# Reshaping a minibinder for a tick MADF domain-containing protein

Target, a MADF domain-containing protein from Ixodidae (possibly a single domain of it): MCCVIGVDMASISADELLIEEVRQRPVLYDQRLKAYRDSQLRYDAWLEISGVLKRDVAEIQHRWTYLRQKFLRQRKIRSKSGSGAEEVGKQWVLMPHLMFLGDAIQSRA

Starting minibinder, 94 residues: MSKEEIKKKFYEESQILLKLIFAFADAYDEKLKRGKVSEKLKKLYKEVKKDEDELVKLYDEVFNNPEKLSKYNSEEFEKKIKRMAELLKEIEKQ

Here is the predicted structure of the unmutated complex.
């Protein structure tokens, strides 16, 4: 029986939960927002996520930094002409969940 | 050392190692685009990719199942960090 989207959740990893909570809080990733530069607003957002996930703020901040950097590297690799002769099915499973970052993040040198 | 101290050290060292690995990979990709990758550098890249795969697997396991922290060996991580720093210096000089 098909369930309504949002209730057909067979298995959700800790990463998928973290990603969804961040997605709901643009202050954490959308560099176009003035609020993005407000460290207190961002920390308050992390405190909310910490309470929802029952994880320390430092732990989830560290994990988010890793996920974001991996997304940026994977996006950079995908923009190259990737030959199918070398790698098949090497798409990062979390990449679709992070696509909301595409317009919100500018590359920084 | 307490479990909390070990966990904090694991996350801190993992982030350091990941940053060095990604920096090497970026430098390698730039040299590959310009056709400046020696056979020695290809061998070093394979070493880096193996270390990346191992680190990512453990990092994912610990984040999803904290009891997997028992697989963390700080001495091994510190050696890998030193090695990666040396490799990054080498590729940037070429």
């Amino acid at each position: 029986m098909c369930c309504v989207i949002g209730v057909d959740m067979a298995s959700i990893s800790a990463d998928e939960l973290l990603i969804e909570e961040v997605r709901q809080r643009p202050v954490l990733y959308d560099q176009r927002l003035k609020a993005y530069r407000d460290s207190q607003l961002r920390y308050d957002a992390w405190l909310e996520i910490s309470g929802v996930l029952k994880r320390d703020v430092a732990e989830i901040q560290h994990r988010w930094t890793y996920l974001r950097q991996k997304f940026l590297r994977q996006r950079k690799i995908r923009s190259k002409s990737g030959s199918g002769a070398e790698e098949v099915g090497k798409q990062w499973v979390l990449m679709p969940h992070l696509m909301f970052l595409g317009d919100a993040i500018q590359s920084r040198a | 050392m307490s479990k909390e101290e070990i966990k904090k050290k694991f996350y801190e060292e993992s982030q350091i190692l990941l940053k060095l690995i990604f920096a090497f990979a970026d430098a390698y990709d730039e040299k590959l685009k310009r056709g400046k990758v020696s056979e020695k550098l290809k061998k070093l890249y394979k070493e880096v990719k193996k270390d990346e795969d191992e680190l990512v697997k453990l990092y994912d396991e610990v984040f999803n199942n904290p009891e997997k922290l028992s697989k963390y060996n700080s001495e091994e991580f510190e050696k890998k960090i030193k090695r990666m720093a040396e490799l990054l210096k080498e590729i940037e000089k070429q």

All structures and binding effects described here are predictions, and none has been measured.

The site is mostly helical. At one end, the target's Ala14, Asp15, Arg55, Glu59 and Arg63 surround Phe63 from helix 2 of the binder. On the same binder helix, Tyr59 lies against target Arg63 and Tyr66, and Asp60 pairs with that arginine. Binder helix 1 runs past the target's Glu59, His62, Tyr66 and Gln69 toward a basic stretch formed by Arg73, Lys76 and Lys80.

Each design is made from the baseline, the best binder so far, and compared with it. The starting sequence is the first baseline.

## Design 1: F63M

The substitution F63M is strongly disfavored by the calculation. The binder's Phe63 rests its ring among target Ala14, Asp15, Arg55, Glu59 and Arg63, while its backbone hydrogen-bonds to Arg55. With methionine, no reliable complex emerges. A flexible chain may be a poor replacement for a flat ring against the aliphatic parts of these residues.

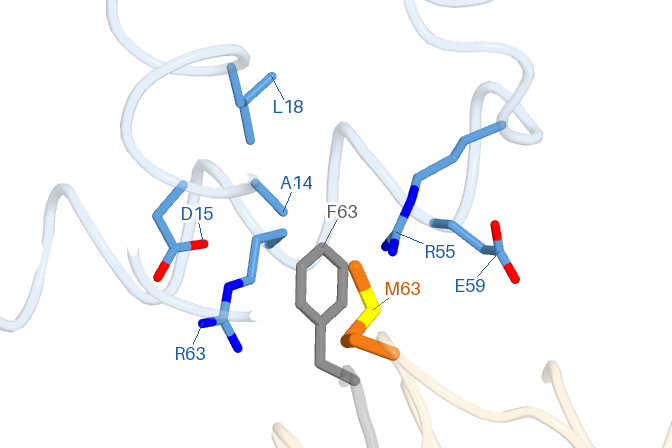
F63M, with the old side chain in gray, the new in orange, and target residues including Ala14, Arg55 and Arg63 in blue. Throughout, dashed lines are the polar contacts of just the one model drawn; the description keeps to bonds found in a majority of the models.

## Design 2: F63E

F63E also comes out far behind in the prediction, and the binder cannot be placed with confidence. Glutamate removes the aromatic surface and would bring a negative charge near target Asp15 and Glu59, probably adding repulsion to the loss of packing.

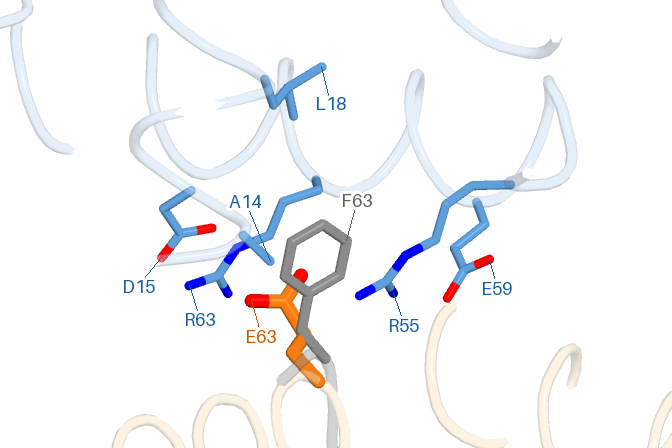
F63E laid onto the baseline pose, with target Asp15, Arg55, Glu59 and Arg63.

## Design 3: Q15R and Y59F

Together, Q15R and Y59F are predicted to bind much worse. In the baseline, binder Gln15 leans on target His62, and binder Tyr59 hydrogen-bonds to the backbone of that histidine. The pair adds a charge and removes a hydroxyl in the same neighborhood, but the resulting pose is uncertain and the effects cannot be separated.

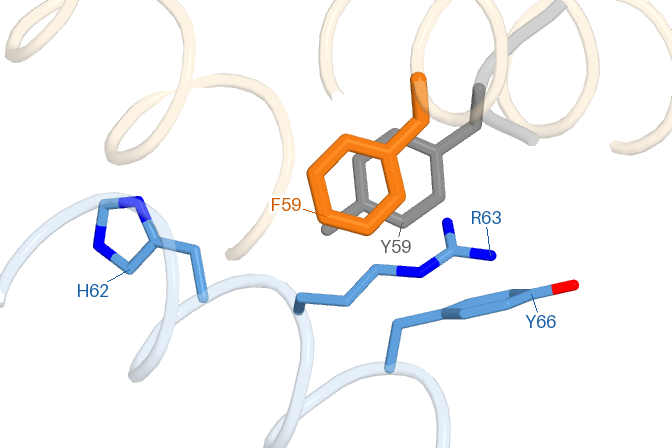
Y59F beside target His62, Arg63 and Tyr66.

## Design 4: Q15N

Q15N leaves the prediction about level. The shorter amide on helix 1 exchanges packing against target His62 for a hydrogen bond to its backbone, and binder Asn64 picks up contact with target Ser11. Either amide appears acceptable, and the baseline keeps glutamine.

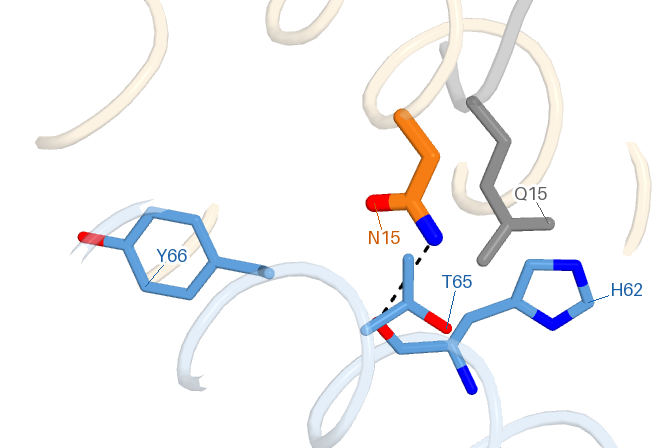
Q15N with target His62, Thr65 and Tyr66.

## Design 5: D60E and F63L

The calculation heavily disfavors D60E combined with F63L, giving no dependable pose. One substitution lengthens the acid paired with target Arg63, and the other replaces the ring beside target Ala14 and Arg55 with a smaller, branched group. Either could unsettle helix 2 on the target.

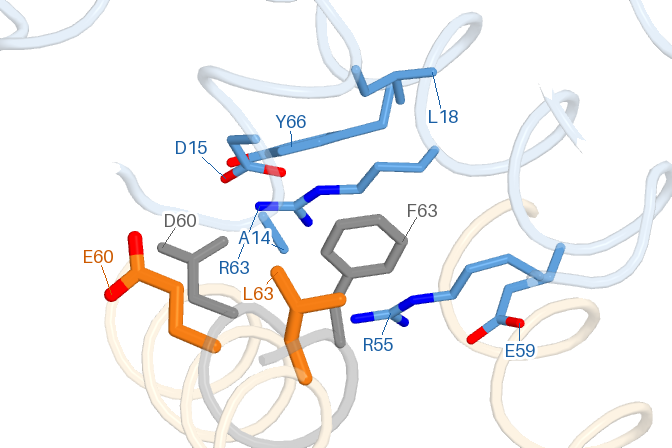
F63L and D60E laid onto the baseline pose, with target Asp15, Arg55, Arg63 and Tyr66.

## Design 6: Y59W

With Y59W, predicted binding is essentially unchanged. Tryptophan gives up the tyrosine's hydrogen bond to the backbone of target His62, but lies against that residue as well as target Arg63 and Tyr66. Aromatic packing may therefore matter more here than the hydrogen bond. The substitution is not carried forward.

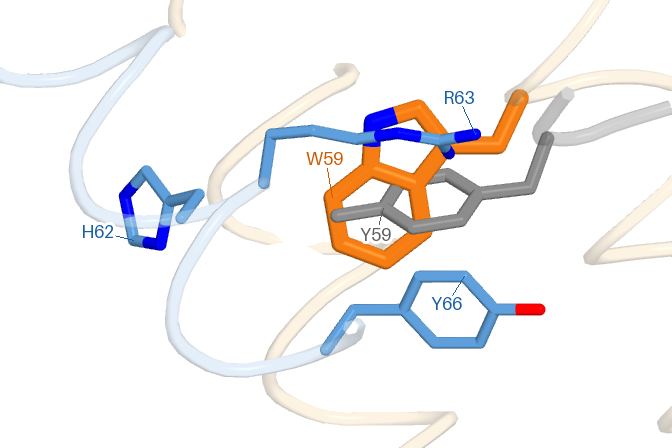
Y59W with target His62, Arg63 and Tyr66.

## Design 7: L32E and D60W

The design carrying L32E and D60W falls far behind in the prediction. Binder Leu32, on helix 1, has no persistent target contact, whereas binder Asp60 forms a salt bridge with target Arg63. Replacing that acid with a bulky neutral ring is a plausible cause, although without a trustworthy pose or separate substitutions this remains an inference.

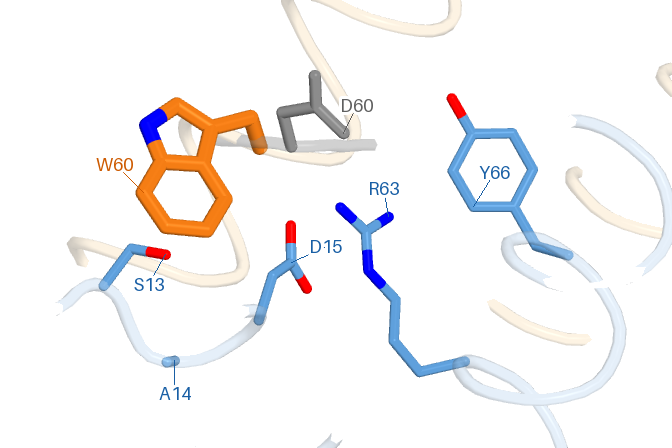
D60W laid onto the baseline pose, near target Asp15, Arg63 and Tyr66.

## Design 8: K19R

K19R is neither favored nor disfavored by the calculation. Lysine and arginine alike only graze target Gln69 from helix 1. Elsewhere, binder Tyr11 loses its hydrogen bond to target Glu59, and binder Asp60 no longer sits near the like charge of target Asp15, with no evident net effect.

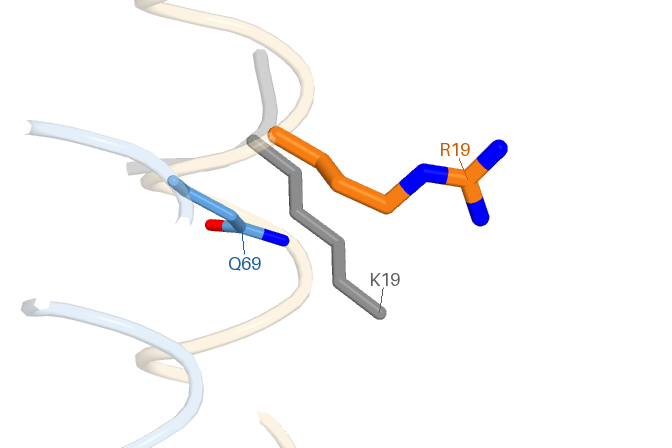
K19R beside target Gln69.

## Design 9: K7G and D26S

K7G with D26S is predicted to bind worse, and its placement is uncertain. Binder Lys7 only brushes target Asp56 and Glu59, while binder Asp26 forms a salt bridge with target Lys76. Serine cannot supply that charge, and glycine tends to destabilize helices, so either change to helix 1 could contribute.

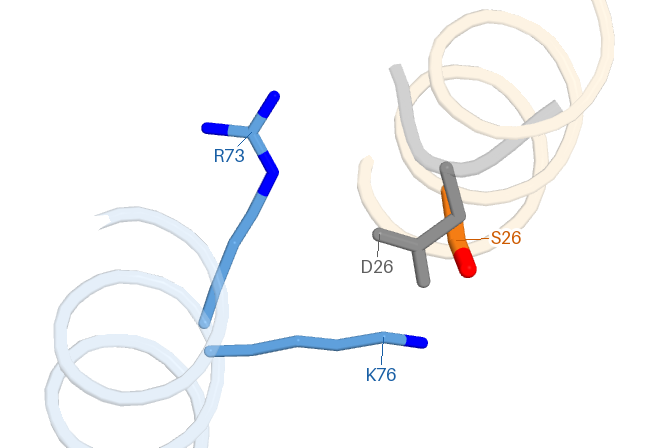
D26S with target Arg73 and Lys76.

## Design 10: K31R

The prediction for K31R roughly matches the baseline. Neither side chain at this helix 1 position keeps contact with the target, and the charge is conserved. The hydrogen bond from binder Tyr11 to target Glu59 again disappears without apparent cost.

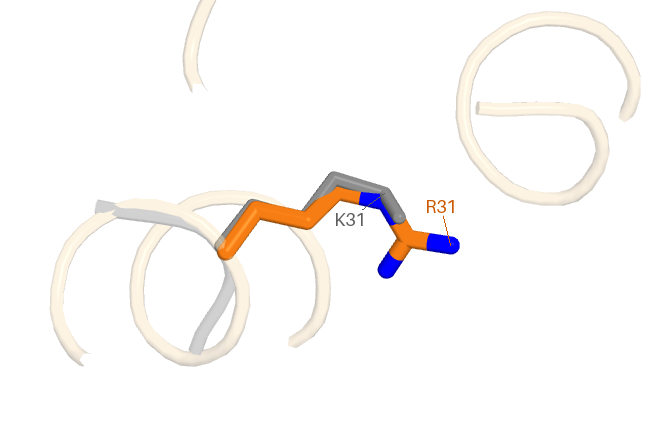
K31R with the old binder laid onto the new pose and no target residue close enough to draw.

## Design 11: Y11R

Y11R comes out about even in the prediction. The binder's tyrosine lies against target Glu59 and His62 and hydrogen-bonds to the glutamate. Arginine drops that bond, retains the packing and reaches target Ala58. The position seems to tolerate a long basic residue, but the starting sequence remains the baseline.

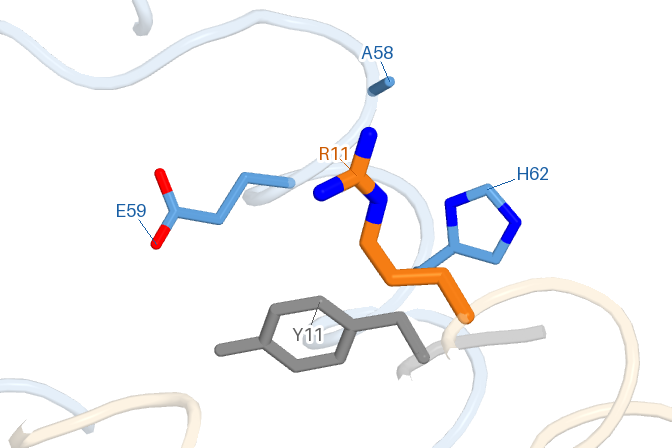
Y11R with target Ala58, Glu59 and His62.

## Design 12: D29G and D60E

Pairing D29G with D60E is strongly disfavored by the calculation. Both original residues form salt bridges, binder Asp29 with target Arg73 and binder Asp60 with target Arg63, and the variant finds no convincing pose. D60E also appears in design 5, but in neither case alone, so its own effect is unresolved.

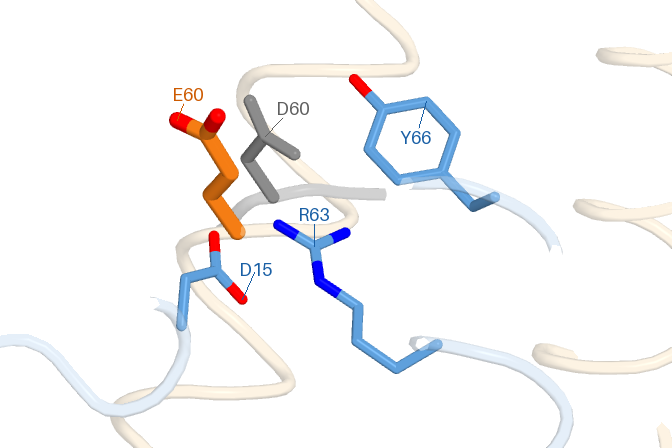
D60E with target Asp15, Arg63 and Tyr66.

## Design 13: Y45L

Y45L comes out far ahead in the prediction and becomes the baseline. On binder helix 2, Tyr45 only skims target Arg73, and leucine makes no lasting target contact, so the position's own contacts do not explain the gain.

Changes appear elsewhere. Binder Asp29 gains a salt bridge to target Lys76 as binder Asp26 loses its own. Binder Phe63 reaches target Leu18, and binder Asn64 hydrogen-bonds to the backbone of target Asp15. Meanwhile, binder Phe22 leaves target Arg73, and binder Tyr59 loses its bond to the backbone of target His62. The smaller side chain may let the helices settle differently on the site.

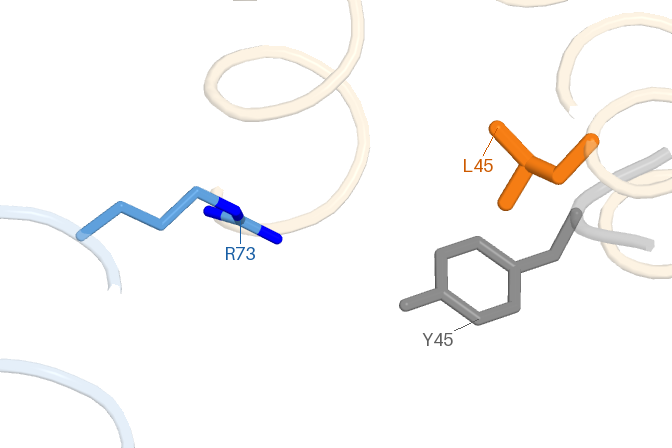
Y45L with target Arg73.

## Design 14: A25L

Added to the new baseline, A25L is predicted to bind far worse. Both alanine and leucine on helix 1 touch target Arg73, but other contacts rearrange. Target His62 now hydrogen-bonds to binder Ser14 and Tyr59 instead of Gln15, binder Ile21 meets target Tyr66, and binder Phe63 parts from target Leu18. The extra bulk probably shifts the binder, and the new contacts do not compensate.

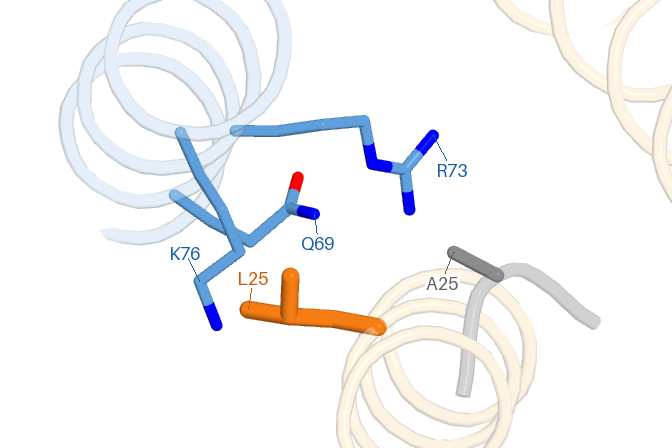
A25L with target Gln69, Arg73 and Lys76.

## Design 15: F63L

F63L alone lands far behind in the prediction. The baseline ring contacts target Ala14, Leu18 and the charged residues around them, whereas leucine yields no well-defined complex. As with methionine, hydrophobicity seems insufficient without phenylalanine's size and shape. This substitution could also account for the outcome of design 5.

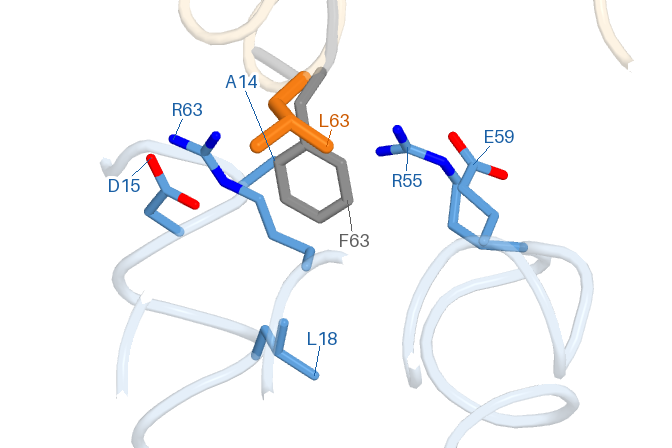
F63L laid onto the baseline pose, with target Ala14, Leu18, Arg55 and Arg63.

## Design 16: L32M and Y59N

The calculation disfavors L32M with Y59N by a wide margin. Binder position 32 loses only a glancing contact with target Lys80. Binder Tyr59, however, lies against target Arg63 and Tyr66 and bonds to the arginine's backbone, while asparagine scarcely reaches that arginine. Binder Phe63 and Asn64 also lose contacts with target Leu18 and Ala14, respectively. The missing ring is the likelier cause, though it is not isolated.

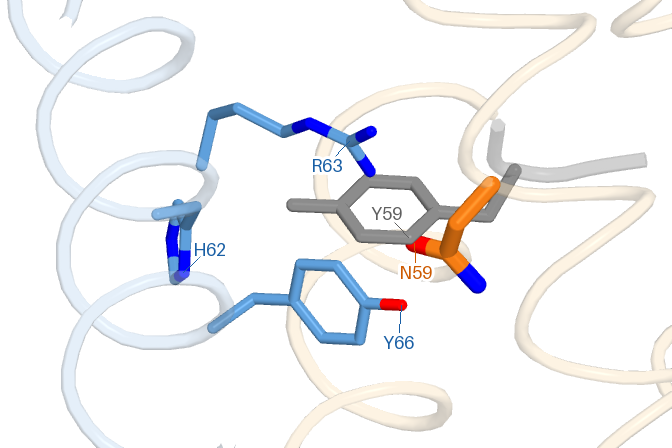
Y59N with target His62, Arg63 and Tyr66.

## Design 17: L32F

L32F makes no appreciable difference to the prediction and is not kept. The binder's leucine is only just in reach of target Lys80, and phenylalanine holds no regular contact. This end of helix 1 appears peripheral to the interface.

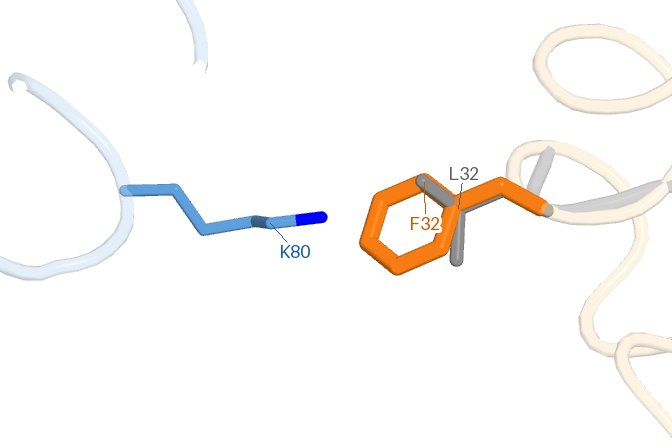
L32F near target Lys80, with the old binder laid onto the new pose.

## Design 18: Y11K and F22Y

The combination of Y11K and F22Y is predicted to bind better, and both enter the baseline. Binder Lys11 trades the tyrosine's packing and hydrogen bond with target Glu59 for a salt bridge to Asp56, in a target loop. Binder Tyr22 keeps the ring's contact with target Gln69, adds target Thr65, and hydrogen-bonds to the backbone of target Tyr66. Binder Phe63 loses touch with target Leu18.

Each substitution gives helix 1 a complementary polar partner, which plausibly explains the gain, but neither can be credited alone.

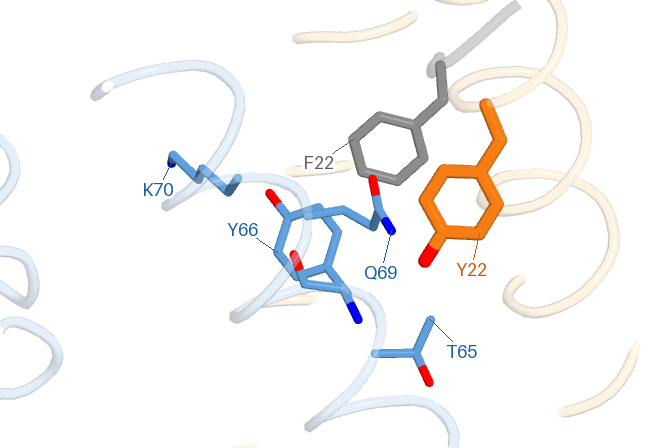
F22Y with target Thr65, Tyr66, Gln69 and Lys70.

## Design 19: F63W

F63W comes out behind this baseline in the prediction and is not adopted. Tryptophan preserves most of the phenylalanine's contacts, reaches target Leu18 and hydrogen-bonds to target Asp15. However, neighboring binder Asn64 loses its hydrogen bonds to target Ala14 and Asp15. The larger ring seems to fit at its neighbor's expense.

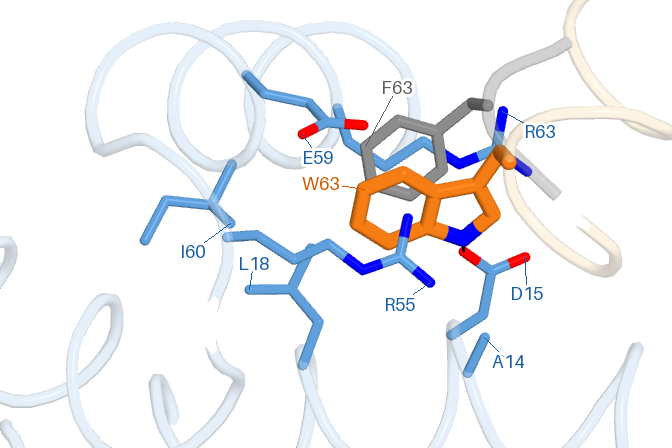
F63W among target Ala14, Asp15, Leu18, Arg55, Glu59 and Arg63.

## The resulting binder: Y11K, F22Y and Y45L

Design 18 is the best overall. It is predicted to bind far better than the starting sequence, and its interface is modelled with confidence.

Final sequence: MSKEEIKKKFKEESQILLKLIYAFADAYDEKLKRGKVSEKLKKLLKEVKKDEDELVKLYDEVFNNPEKLSKYNSEEFEKKIKRMAELLKEIEKQ

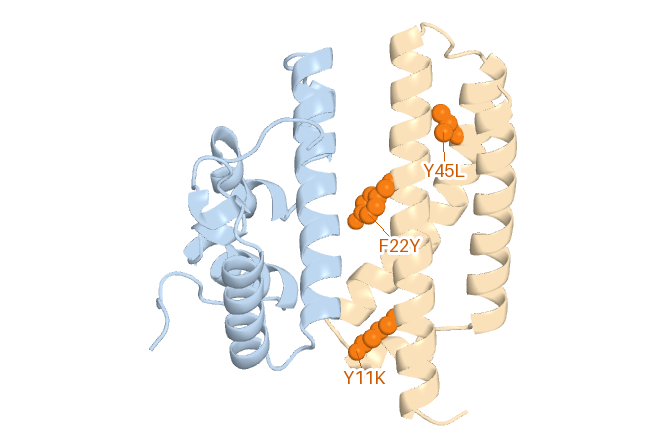
The whole final complex, with the target in pale blue, the binder in pale orange, and the side chains changed by Y11K, F22Y and Y45L as orange spheres.

## What this target wants from a binder

On binder helix 2, the predictions favor phenylalanine at position 63 over every replacement tried. Beside it, Asn64 supplies hydrogen bonds to target Ala14 and Asp15. Binder position 59 appears to need an aromatic ring against target Arg63 and Tyr66, with tyrosine and tryptophan about equal. Aspartate at binder position 60 complements target Arg63, although the evidence for keeping it comes only from paired substitutions. At position 45, off the direct interface, leucine is strongly favored over tyrosine.

On binder helix 1, the predictions favor Lys11 and Tyr22 together, the first facing target Asp56 and the second target Thr65, Tyr66 and Gln69. The favored interface also places an amide at position 15 by target His62, a leucine at position 18 against target Tyr66, and an acid at position 29 opposite target Lys76.

Conservative changes at binder positions 19, 31 and 32 offer no predicted gain. The changes to avoid, according to the calculations, are replacing binder Phe63, putting a residue as bulky as leucine at position 25, and probably removing the ring at position 59.